# Designing a minibinder against a DUF7253 domain-containing protein

The starting design is a 64-residue minibinder that pairs its first strand with an exposed target strand and rests its first helix against a short target helix.

Target, a DUF7253 domain-containing protein: MSRFYGAIGFARQEQTAPGVYSDTIVEKDYRGELIQNMVRWDSKDSVNDDMRISNTLSIIADPYSQNHISEMRYVVWLGKKWKITSVTVERPRLKLELGGLYQ

Starting design: HNSLNIKVKDASPRELRRFVRRLRRNLRKQGRYARIRVRKTDKKGVYKIRIEFDARKAALAKHQ

All structures and binding outcomes here come from computation, not measurement.

The binder's Asn5, Lys7 and Lys9 form backbone hydrogen bonds with target Val87 and Val89. Its Leu4, Ile6 and Phe19 gather around target Ile69, while its Arg22, Asn26 and Gln30 hydrogen-bond to the target helix. Each design is compared with the baseline, the best design up to that point.

## L4F and V8T

What follows from L4F and V8T in the binder's first strand? Predicted affinity decreases sharply. Leu4 and Val8 lie against target Ile69 and Val89 respectively, but the new design cannot be placed reliably. Extra bulk at position 4 or polarity at 8 could be responsible.

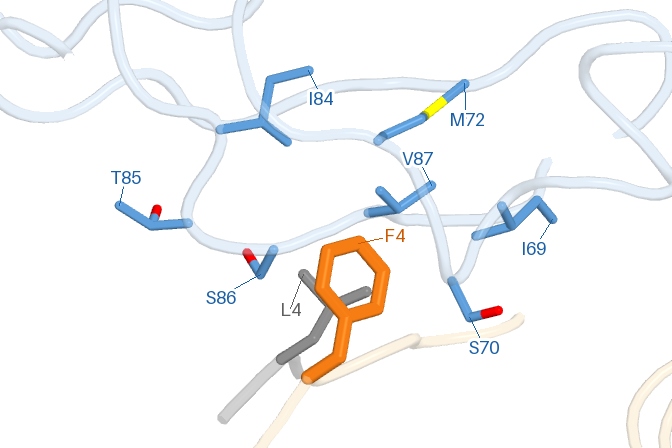
L4F near target Ile69, Ile84 and Val87, with the old side chain gray, the new one orange and target residues blue. In every panel, a dashed line is a polar contact in that particular model; a bond that most other predictions lack is treated as absent in the text.

## K29E

How does K29E, a charge reversal in the first helix, fare? It is a better predicted binder and becomes the baseline. Neither lysine nor glutamate touches the target consistently, so contacts do not explain the gain. A negative charge may suit the positive target Arg12.

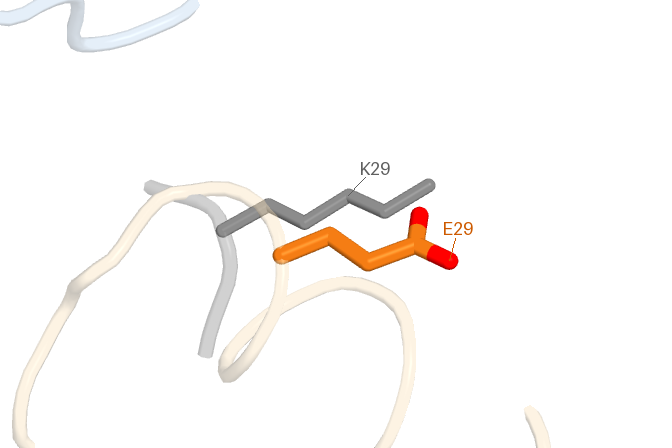
K29E, with no target residue near enough to draw.

## Q30S

What does Q30S do in the same helix? Predicted affinity is essentially unchanged, so the baseline stays. Gln30 hydrogen-bonds to target Ser70. The shorter serine instead bonds backbone to backbone with target Gln13 and touches Arg12, keeping contact with Glu71. The exchange appears roughly even.

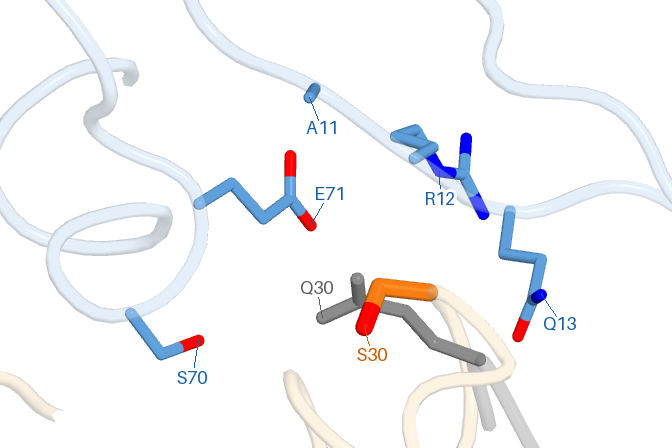
Q30S near target Arg12, Gln13, Ser70 and Glu71.

## N26S and K62L

How do N26S and K62L, one in each helix, compare? The design matches the baseline in silico and is not kept. Binder residue 26 trades a hydrogen bond to the target's Asn67 backbone for bonds to Ser70 and Glu71. Leu62 settles against target Tyr21, which lysine only grazes.

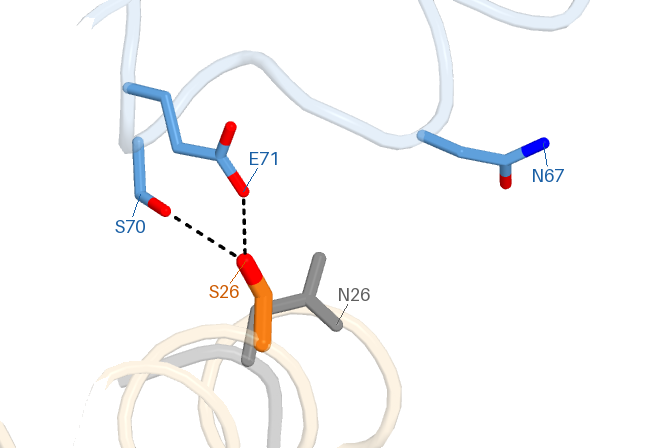
N26S near target Asn67, Ser70 and Glu71.

## V8R and G31K

What comes of V8R in the first strand and G31K in a loop? Predicted binding holds level, and the baseline remains. Arg8 lies against target Val89 as valine does, perhaps using its hydrocarbon stem. Lys31, like glycine, only brushes target Gln13.

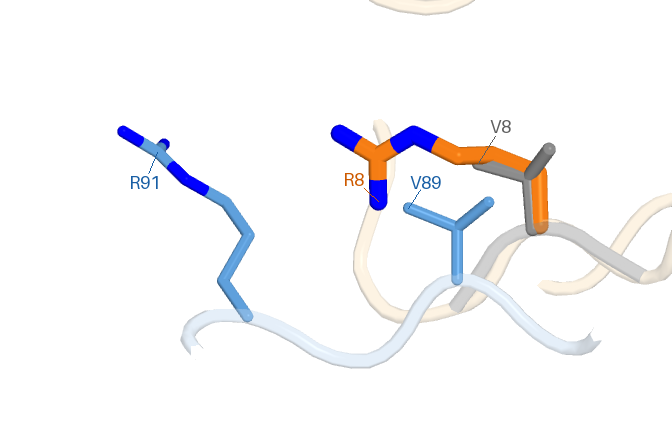
V8R near target Val89 and Arg91.

## K9N and L23I

What is the effect of K9N in the first strand with L23I in the first helix? The pair is computed to be neutral and is set aside. Asn9 keeps the backbone bond to target Val89, but loses the Thr88 contact and replaces a salt bridge to Glu90 with a hydrogen bond. Ile23 fits more closely than leucine against target Ser70, possibly compensating.

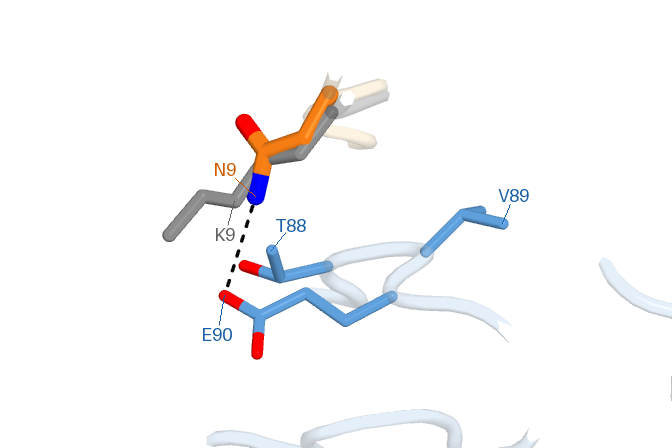
K9N near target Thr88, Val89 and Glu90.

## K9F and N26Q

How does K9F fare alongside N26Q? This design is a much poorer predicted binder, with no dependable binding orientation. Phenylalanine cannot reproduce Lys9's polar interaction with target Glu90, and glutamine may be too long where Asn26 meets the target's Asn67 backbone. Either could matter.

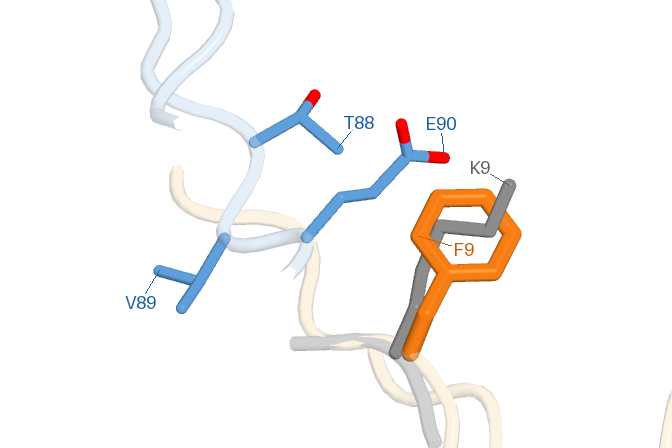
K9F near target Thr88, Val89 and Glu90.

## R22D and I51A

What happens with R22D in the first helix and I51A in the third strand? The design underperforms badly in silico, and its position on the target becomes uncertain. In the baseline, Arg22 only skims target Gln66 and Asn67, and Ile51 skims Ser70. Such light contacts explain little, though shrinking isoleucine might hollow out the binder's core.

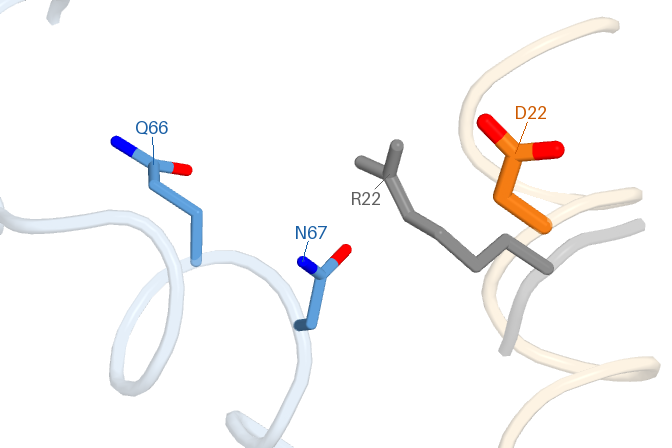
R22D near target Gln66 and Asn67.

## H1S and Q30S

What if H1S, at the binder's amino terminus, accompanies Q30S? Predicted affinity stays about the same, and neither replacement is kept. Position 1 makes no lasting target contact as either residue. Ser30 again trades glutamine's bond to target Ser70 for a backbone bond with Gln13.

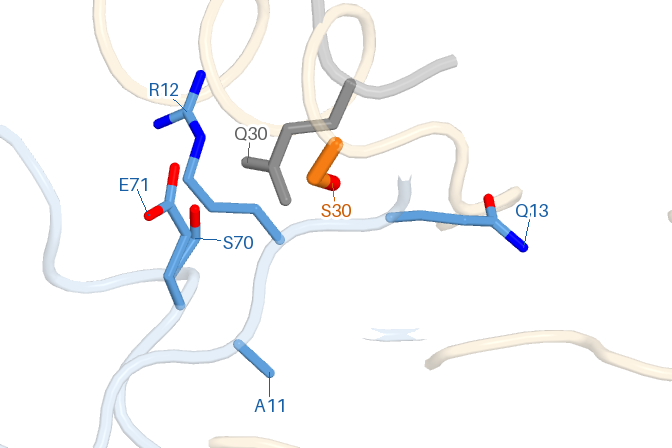
Q30S near target Arg12, Gln13, Ser70 and Glu71.

## R32N

How does R32N, in the loop after the first helix, affect the design? It is computed to be unfavorable. Arg32 sits near the like-charged target Arg73, and asparagine removes that pairing but finds no steady partner. Binder Gln30 also loses its hydrogen bond to target Ser70, which may outweigh any relief from repulsion.

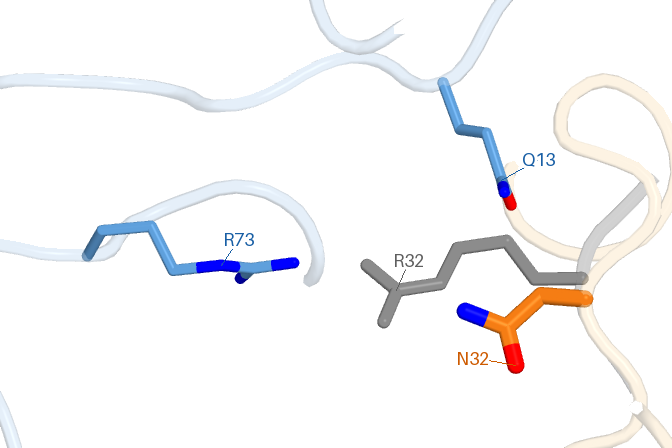
R32N near target Gln13 and Arg73.

## K7I and G31Q

What do K7I in the first strand and G31Q in the loop bring? Predicted affinity increases, and both enter the baseline. Ile7 retains lysine's backbone bonds to target Val87 and Val89 and its contact with Thr88. Isoleucine's branched side chain favors strands and may steady this pairing, which now extends from binder Asn5 to target Thr85. Gln31 lightly touches target Gln15 and Tyr21 as well as Gln13. Neither replacement can be credited alone.

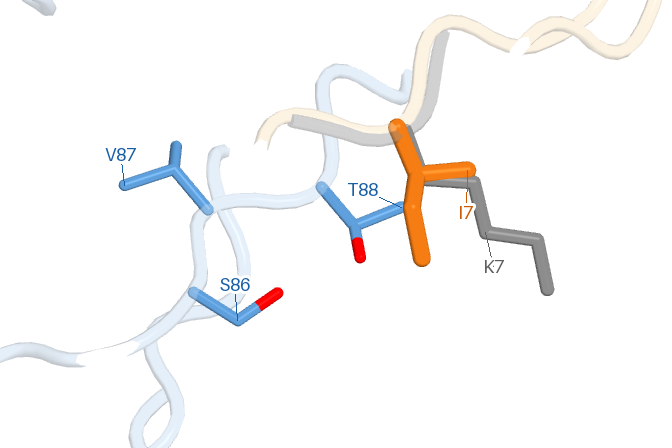
K7I near target Ser86, Val87 and Thr88.

## I7Y and R32D

How do I7Y and R32D compare with that baseline? They make a poorer predicted binder. Tyr7 preserves isoleucine's contacts with the target strand. Asp32, although opposite in charge to target Arg73, forms no lasting contact. As with R32N, binder Gln30 loses its bond to target Ser70, a possible cause, though tyrosine may contribute.

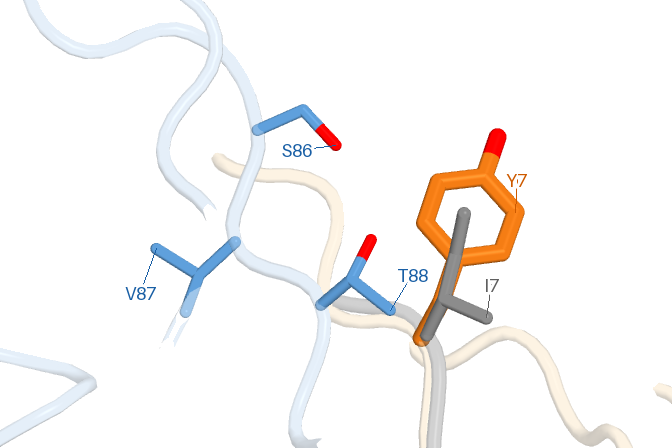
I7Y near target Ser86, Val87 and Thr88.

## L27Y and E29W

What results from L27Y and E29W in the first helix? Predicted affinity decreases steeply, and no trustworthy complex emerges. Leu27 rests on target Ser70, where a ring may not fit. Tryptophan also removes the negative charge of Glu29, which grazes target Arg12.

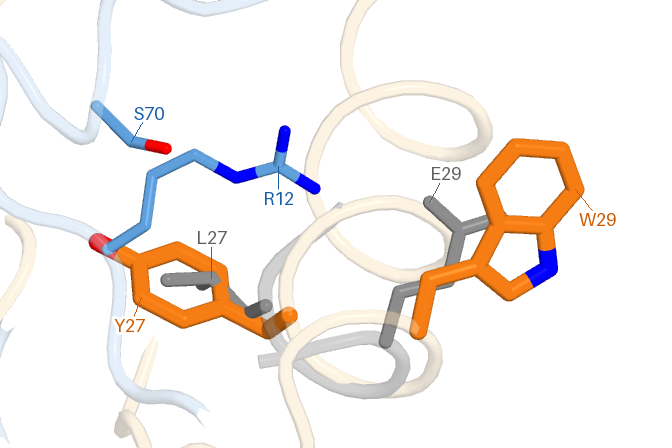
L27Y and E29W near target Arg12 and Ser70.

## D10A and Q30E

How does D10A, just past the first strand, fare with Q30E? The pair is computed to be strongly unfavorable. Neither Asp10 nor alanine holds a target contact, yet neighboring Lys9 loses its contacts with target Thr88, Val89 and Glu90. Glu30 touches target Gln13 in place of glutamine's partners Arg12, Ser70 and Glu71, perhaps repelled by Glu71. Both ends of the interface change, leaving the cause open.

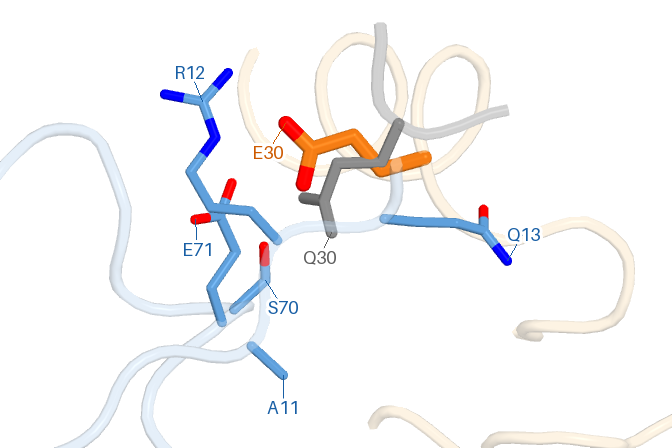
Q30E near target Arg12, Gln13, Ser70 and Glu71.

## Q30S and R32N

What happens when Q30S and R32N are combined? The design outperforms the baseline in silico and replaces it. Ser30 gives up glutamine's bond to target Ser70 and bonds to the Gln13 backbone. Asn32 hydrogen-bonds to the target's Ala11 backbone and to Arg73, where arginine faces a like charge. Binder Phe53 also meets target Arg73, although Lys9 loses its backbone bond to target Val89.

The small serine may let the loop approach closely enough for asparagine to find partners. Neither replacement helps alone, but those comparisons lack Ile7 and Gln31, which could also matter.

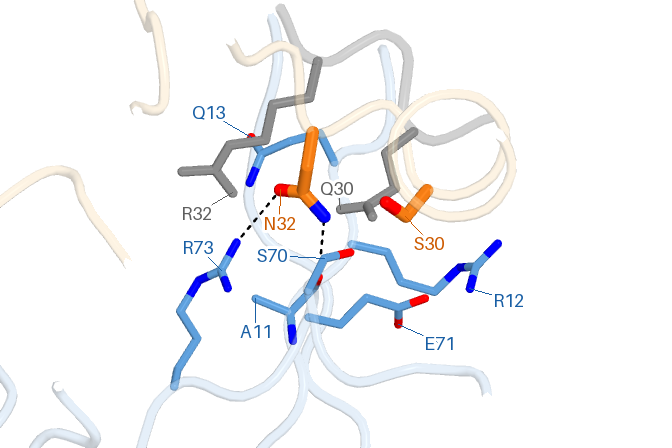
Q30S and R32N near target Ala11, Arg12, Gln13 and Arg73.

## L27F

What does L27F do in the first helix? It gives a far poorer predicted binder. Phenylalanine still touches target Ser70, as leucine does, but binder Asn32 loses its hydrogen bond to target Arg73. The ring may crowd the site and shift the loop, a reading consistent with the design containing L27Y.

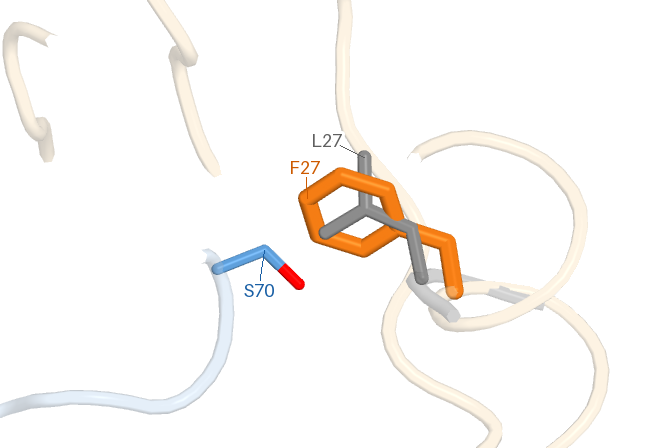
L27F near target Ser70.

## What this target wants from a binder

The best design carries K7I, K29E, Q30S, G31Q and R32N. It is a far better predicted binder than the start, with a confidently modelled interface.

Best design: HNSLNIIVKDASPRELRRFVRRLRRNLRESQNYARIRVRKTDKKGVYKIRIEFDARKAALAKHQ

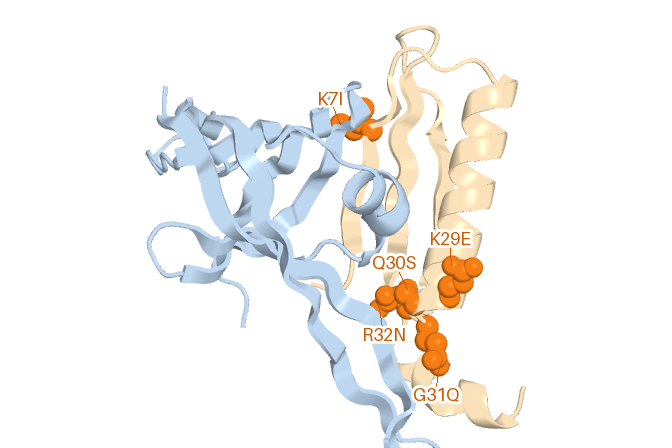
The whole final complex, with the target pale blue, the binder pale orange and side chains that differ from the start as orange spheres.

The predictions favor a binder strand paired with target Thr85 to Val89, with Ile7 against Thr88 and a polar residue at 9 facing Glu90. Nonpolar binder residues Leu4, Ile6, Phe19, Leu23, Leu27 and Ile51 cover the region around target Ile69 and Ser70, while a short polar side chain at 26 bonds to the target helix.

Toward target Ala11 to Gln13 and Arg73, the predictions favor binder Glu29 and the small polar pair Ser30 and Asn32, in a design that also carries Gln31.

They argue against aromatic rings at binder position 27 and against replacing Arg32 while Gln30 remains. L4F, V8T, I7Y, K9F, D10A, R22D, N26Q, E29W, Q30E and I51A also warrant caution, although each appears only in a pair that lowers predicted affinity, so its own effect is unknown.